A methionine on a helix of the target, a TetR/AcrR family transcriptional regulator from Rhizobiaceae, lay against both helices of the 63-residue starting minibinder. Target and binder were modeled together, so every structure and binding outcome here is a prediction, not a measurement.

Target sequence: MDGSANNPATGKSARPRGRPKVSSDEDKRAQIVDAARKIFVEYGYAGTTTALVARVCNVSKQTLYKLFTSKEDLFTAVVIAHRKMMLDLPRPEEENLSISEVLQAIFMTDIDEAEDDERAAFIQLVMRESGQFPELREVLHNEGMIKSRQMLADWLSSQQERGRLSIDDTESGARMLMDMIFGGMGPPEGRSKAWPDRQARRLHLQRCLTIFARGVGAK

Starting binder: SQEEIDRWFERALEDAYRRYRRLLRRARRGEISASDARYLFQSRLYQILWRYASLLDPLRARR

Co-folded model of the target and the binder:
């Protein structure tokens, strides 16, 4: 009997299907972006070099250059990755959650304290450095919260097309959600009962999302 | 204008850091946790960032 194990083509066909190079590049890219985020937080934008990132990641400078042509390009990738930490978009195409539950997942703020601290450290870095490096403001604008709003509007449109909610202007709906979650001047001092601590703010955000879901007739 | 929006952004950041220093003093007195002080500050920074982006978006769309 001709065993499959004796077939040289079978042995070669046992290699990963389709995308060993693409998968390896994506994994390597993500690893470098995560390391770069930590390095930017520790050393600042000015104190970070592509050589330092290559050394920390144990990759050649040539490998790093293939993925990121400049420090700004690398920083842009870090901002994009951070955006998903703020709003969990895009959503899986197949999920069996109510609109209210998906909204909670999109805007979920019950990440653990370590993740909160990483978010806080990075956003503080970005806000400080944007005053000194105007090009970083462009990155924040192009790849930051406006992109998140657009992805949210796209999600609302998709759910409306599926008959799961009704709103006459999905761009306005997305802005409304962002304003409820991130907007406001902050409450007057001495009046803020909604934000005395983490739990109170979390409950407030959950109420906002529940009310919005009811308002758009969520099913 | 872009210049006016940038000035607002810088003042808002200065105010946010002043508020954070007050939160840190409260945390040292045990009135709130250090974790909650950082969370409130983070939330304020995202509010500023969202406002900044919202103000700039119409200007950038005209380009």
């Amino acid at each position: 009997m001709d065993g499959s194990a004796n077939n040289p083509a079978t042995g070669k066909s046992a290699r990963p299907r389709g995308r060993p190079k693409v998968s390896s590049d994506e994994d390597k890219r993500a690893q470098i972006v995560d390391a770069a985020r930590k390095i930017f937080v520790e050393y600042g934008y000015a104190g970070t070099t592509t050589a330092l990132v290559a050394r920390v990641c144990n990759v050649s400078k040539q490998t790093l250059y293939k993925l990121f042509t400049s420090k700004e390009d690398l920083f842009t990738a870090v901002v994009i990755a951070h955006r998903k930490m703020m709003l969990d978009l895009p959503r899986p195409e197949e999920e069996n959650l109510s609109i209210s539950e998906v909204l909670q997942a999109i805007f979920m703020t019950d990440i653990d304290e370590a993740e909160d601290d990483e978010r806080a450290a990075f956003i503080q870095l970005v806000m400080r450095e944007s005053g000194q490096f105007p090009e970083l403001r462009e990155v924040l604008h192009n790849e930051g919260m406006i992109k998140s709003r657009q992805m949210l509007a796209d999600w609302l449109s998709s759910q409306q097309e599926r008959g799961r909610l009704s709103i006459d202007d999905t761009e306005s709906g997305a802005r409304m959600l962002m304003d409820m979650i991130f907007g406001g001047m902050g409450p007057p001092e001495g009046r803020s009962k909604a934000w005395p601590d983490r739990q109170a703010r979390r409950l407030h955000l959950q109420r906002c999302l529940t009310i919005f879901a009811r308002g758009v007739g969520a099913k | 204008s872009q210049e006016e929006i940038d000035r607002w952004f810088e003042r808002a950041l200065e105010d946010a850091y002043r508020r954070y220093r007050r939160l840190l003093r409260r945390a040292r007195r045990g009135e709130i946790s250090a974790s909650d002080a950082r969370y409130l500050f983070q939330s304020r920074l995202y509010q500023i960032l969202w406002r900044y982006a919202s103000l700039l978006d119409p200007l950038r769309a005209r380009r």

That methionine was M127. The binder's second helix made most of the contacts, crossing a nonpolar patch that included the target's I123, M145 and F182, with charged residues on either side. Below, positions up to 63 belong to the binder and higher numbers to the target.

## Round 1: Y39→D

The binder's Y39 rested against the target's R198 and R201. With aspartate there, predicted binding was improved, and the mutation was kept. D39 formed salt bridges with both arginines, while D36 gained a hydrogen bond to the R198 backbone. The charge pairing probably outweighed repulsion from the target's nearby D116.

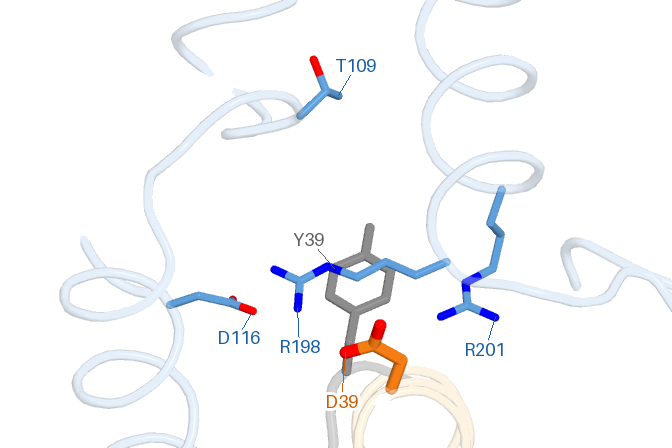
Y39→D near the target's D116, R198 and R201, with the old side chain gray, the new one orange and target residues blue. Throughout, dashed lines are the polar contacts of just the one model drawn; the description keeps to bonds found in a majority of the models.

## Round 2: S54→E

S54 only grazed the target's R175. Glutamate brought a large predicted loss and was dropped. The complex could not be modeled confidently, though crowding or repulsion near the target's D179 is a possible cause.

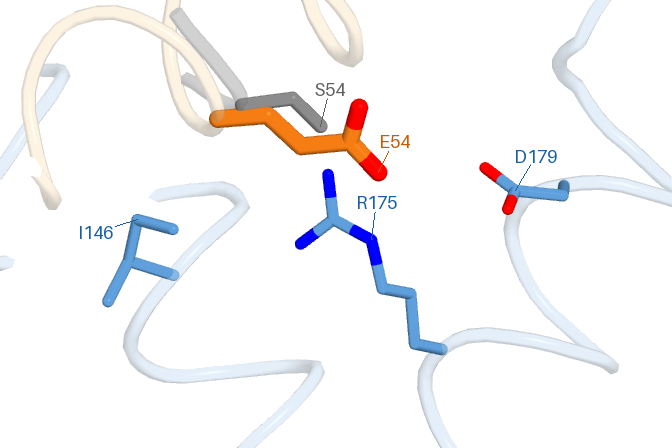
S54→E overlaid on the earlier pose, near target I146, R175 and D179.

## Round 3: R19→F + I48→E

R19 brushed the target's E189, and I48 lay against M127. The double mutant was a far poorer predicted binder, with no reliable pose. Placing a charge against methionine may have been costly, but the two mutations were not separated.

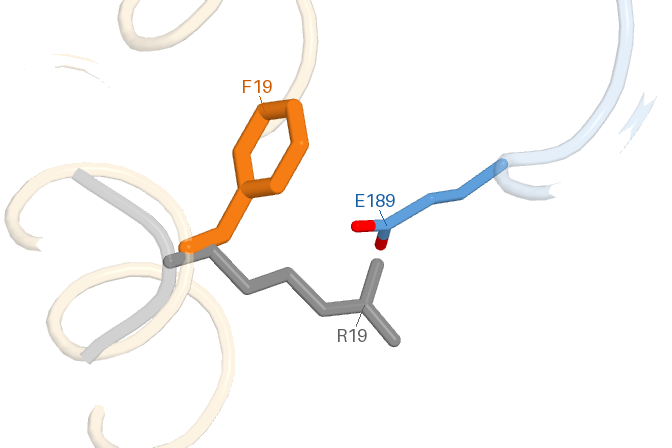
R19→F overlaid on the earlier pose, near target E189.

## Round 4: Y17→E + R38→D

Y17 lightly touched the target's Q124 and R128, while R38 formed a salt bridge with D117. Predicted binding was reduced. E17 just reached R128, and D38 had no lasting contact. The lost bridge is a plausible cause, although either mutation could have contributed.

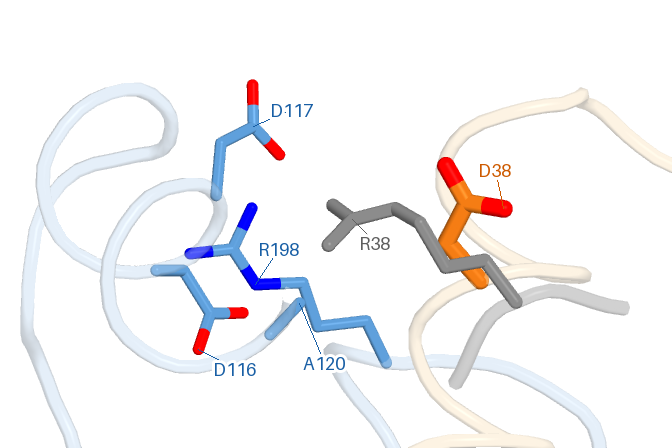
R38→D near target D116, D117, A120 and R198.

## Round 5: Y17→F

Here Y17, at the fringe of the target's Q124 and R128, lost only its hydroxyl. A large predicted loss followed, and the binder's placement became uncertain. Such faint contacts do not explain this, especially as the variant containing E17 had suffered less.

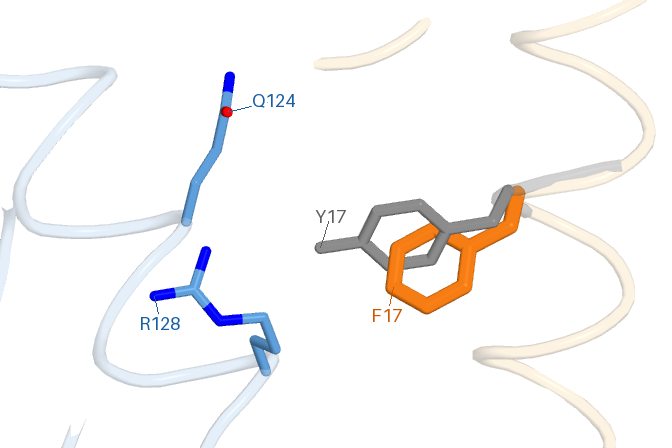
Y17→F overlaid on the earlier pose, near target Q124 and R128.

## Round 6: D57→E

D57 touched the target's I146 and paired with R149. Lengthening it gave a predicted gain, so E57 joined D39 in the best design so far. The glutamate kept both contacts and added a salt bridge to R175, suggesting that one extra methylene let it reach both arginines.

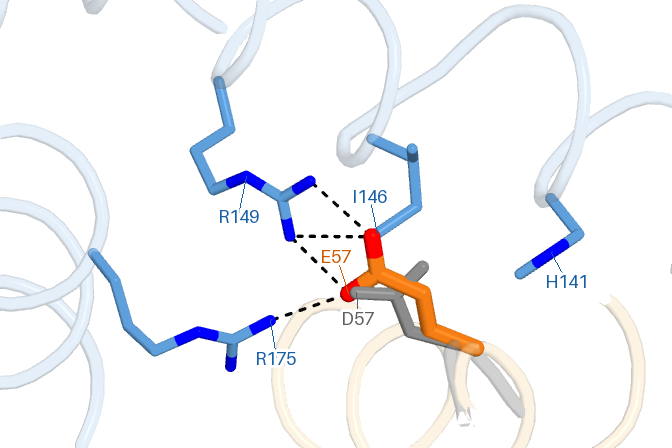
D57→E near target H141, I146, R149 and R175.

## Round 7: Q47→E

Q47 sat against the target's G184. Its acidic counterpart was a much poorer predicted binder. E47 lay on F182 and G183, and although Y46 gained contact with M86, it lost hydrogen bonds to R119 and the M85 backbone. D39 also lost its bridge to R201. An unpaired charge here may have shifted the helix.

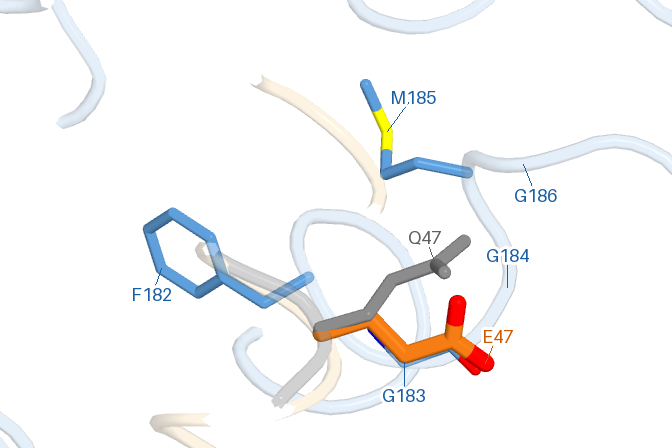
Q47→E near target F182, G183 and G184.

## Round 8: L45→V + E57→K

L45 nestled against the target's I123, Q124 and M127, and E57 touched I146 while bridging R149 and R175. Predicted binding was sharply reduced, and no dependable pose emerged. Valine has less reach and lysine would face like charges, so either could have been responsible.

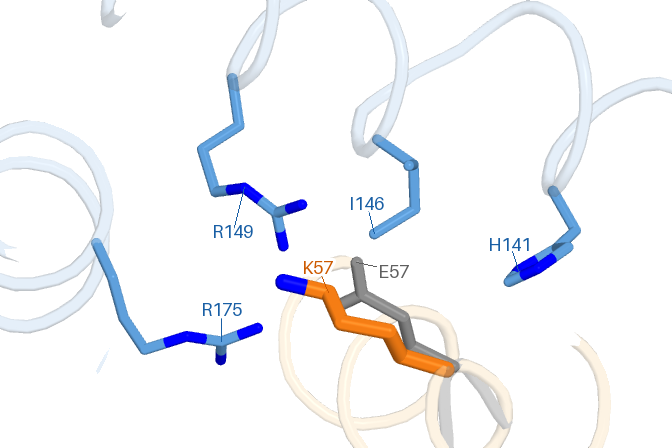
E57→K overlaid on the earlier pose, near target R149 and R175.

## Round 9: Q42→N + A53→S

Q42 touched the target's A120 and hydrogen-bonded to Q124, while A53 met I146. Together the mutations improved predicted binding, and both were carried forward. N42 kept those partners and added I123, and S53 hydrogen-bonded to H141 and touched M145. Y46 gained M86 but lost its bond to R119, and R60 lost contact with H141. A closer fit and the serine's new bond may both have helped, though neither mutation was tested alone.

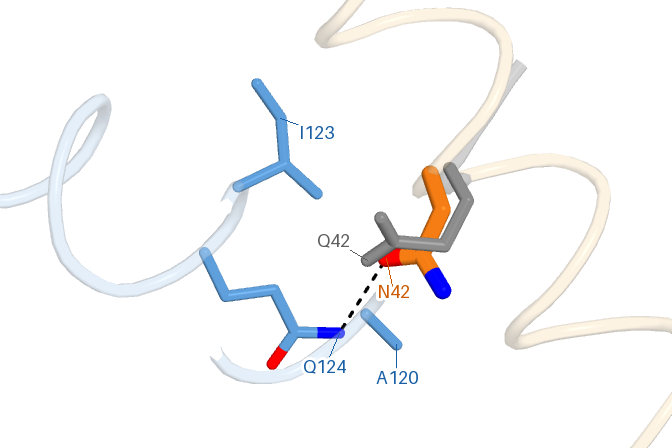
Q42→N near target A120, I123 and Q124.

## Round 10: Y52→F

Y52 leaned on the target's R137. Removing its hydroxyl left predicted binding essentially unchanged, and tyrosine stayed. F52 still met R137, so the ring seemed sufficient, although S53 slipped away from M145.

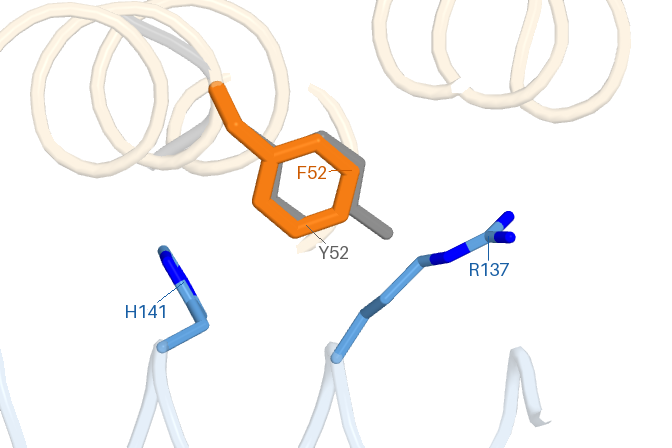
Y52→F near target R137 and H141.

## Round 11: S43→Y

S43 lay beside the target's R201. Tyrosine produced no clear predicted gain or loss and was not kept. It retained that contact and hydrogen-bonded to the I181 backbone, so there was apparently room for a ring but little reward.

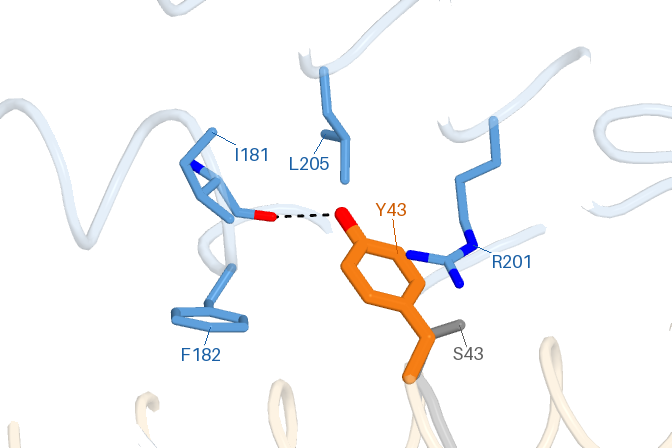
S43→Y near target I181, F182 and R201.

## Round 12: L49→V + S53→T

L49 sat among the target's M127, L140 and M145, while S53 bonded to H141 and touched M145. The pair caused a large predicted loss. Both new residues kept these partners, and T53 added I146. Elsewhere N42 lost I123, while contacts appeared with E113 and P188. The contacts do not readily explain the drop, though both replacements are β-branched and generally suit helices less well.

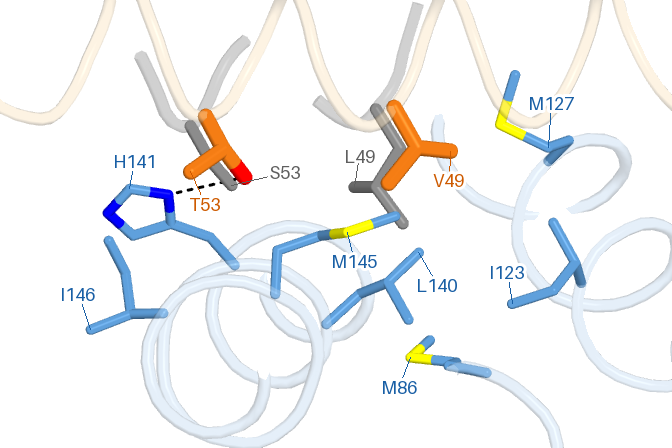
L49→V + S53→T near target M127, L140, H141 and M145.

## Round 13: Y46→K

Y46 was surrounded by the target's M86, R119, I123, M145 and F182, and hydrogen-bonded to the M85 backbone. With lysine, predicted binding was greatly reduced and the pose was unreliable. A flexible, charged chain probably could not replace a ring in this largely nonpolar pocket.

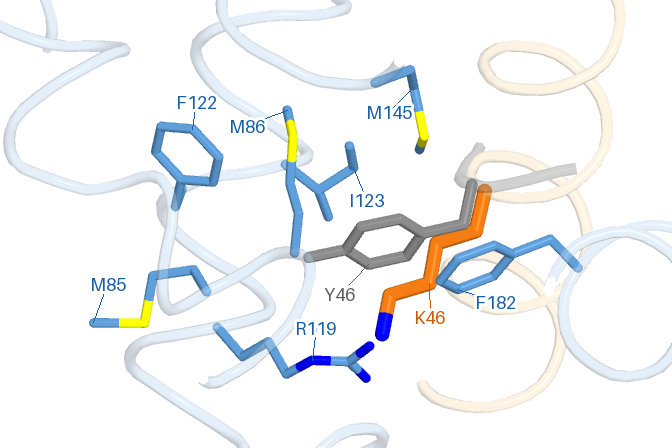
Y46→K overlaid on the earlier pose, near target M85, I123, M145 and F182.

## Round 14: Y46→N

The same tyrosine, with its pocket contacts and bond to the target's M85, was next changed to asparagine. This too was a far poorer predicted binder that could not be placed confidently. Since asparagine is neutral, the missing bulk and reach of tyrosine offer an explanation common to both variants.

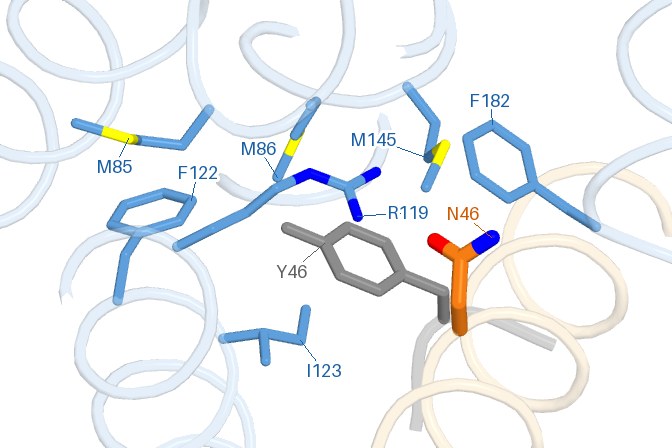
Y46→N overlaid on the earlier pose, near target M85, I123, M145 and F182.

## Round 15: E57→N

E57 held salt bridges to the target's R149 and R175. Asparagine gave a predicted loss. N57 only skimmed the arginines, H141 and I146, and S53 lost contact with M145. Together with round 6, this suggested that a long acidic side chain suited the position.

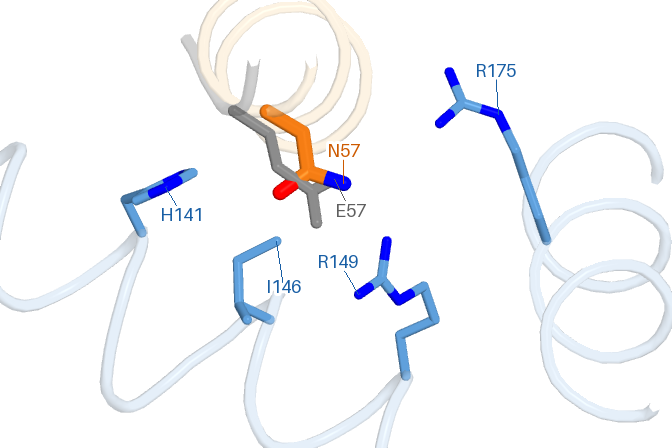
E57→N near target H141, I146, R149 and R175.

## Round 16: D36→E

D36 touched the target's D197 and hydrogen-bonded to the R198 backbone. Predicted binding was about the same with glutamate, so aspartate remained. E36 kept both interactions and packed against R198, D39 regained a bridge to R198, and S43 traded R201 for M185. Either acid apparently served the backbone bond.

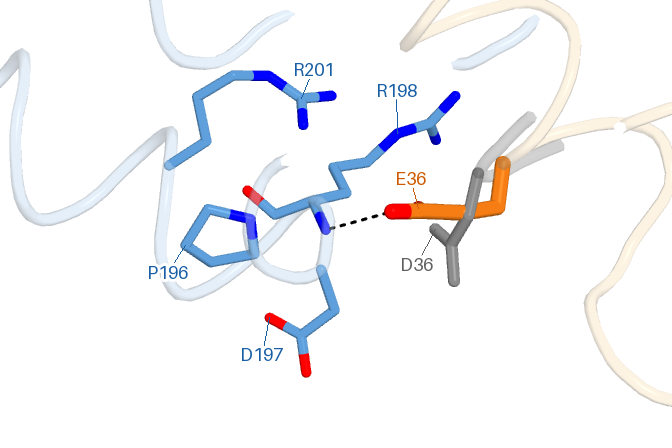
D36→E near target D197, R198 and R201.

## Round 17: I32→H + Q47→H

I32, in the binder's loop, had no steady target contact, while Q47 by now lay on the target's F182 and G183 and bonded to the G183 backbone. The pair made little difference to predicted binding and was not adopted. H32 stayed clear of the target, and H47 bonded to both backbones and touched M185. Histidine, usually neutral, may have preserved a hydrogen-bond donor that glutamate lacked.

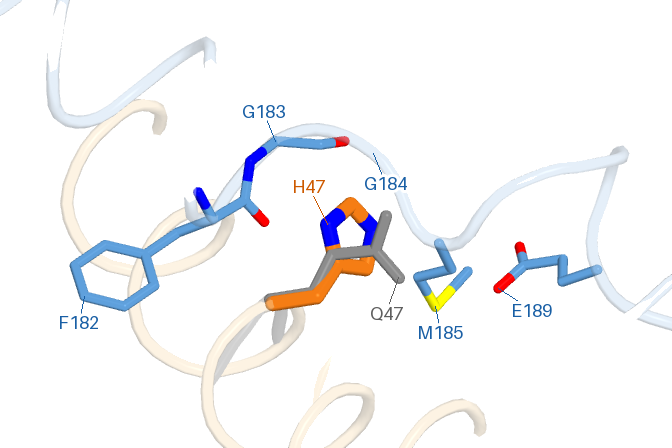
Q47→H near target F182, G183 and M185.

## The final design

The best design overall came from round 9 and carried Y39→D + Q42→N + A53→S + D57→E. It was a far better predicted binder than the start, with a confidently modeled interface.

Final binder: SQEEIDRWFERALEDAYRRYRRLLRRARRGEISASDARDLFNSRLYQILWRYSSLLEPLRARR

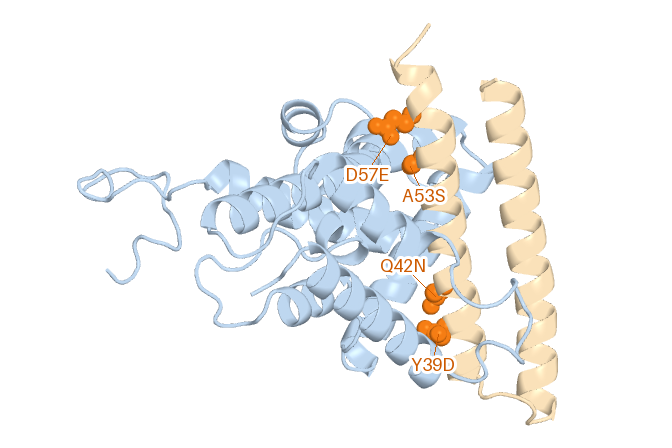
The final complex, with the target pale blue, the binder pale orange and the side chains that differ from the start as orange spheres.

## What this target wants

The predictions favor a helix with a bulky nonpolar center. The binder's Y46 filled the pocket by the target's M85, I123 and F182, while L45, I48 and L49 covered M127, helped by F9 and L13. W50, never varied, lay on M145, M178 and F182 and bonded to D179.

Around that center, the models favor matched charges: aspartate at binder position 39 by the target's R198 and R201, glutamate at 57 between R149 and R175, and probably arginine at 38 facing D117. Asparagine at 42 and serine at 53 were favored as a pair, bonding to Q124 and H141. The substitutions tried at 36, 43 and 52 mattered little.

The predictions argue against lysine or asparagine at binder position 46, glutamate at 47 or 54, loss of the acid at 57 and, for unclear reasons, phenylalanine at 17. Shortening the leucines or charging I48 also looked risky, although those mutations were seen only in combinations.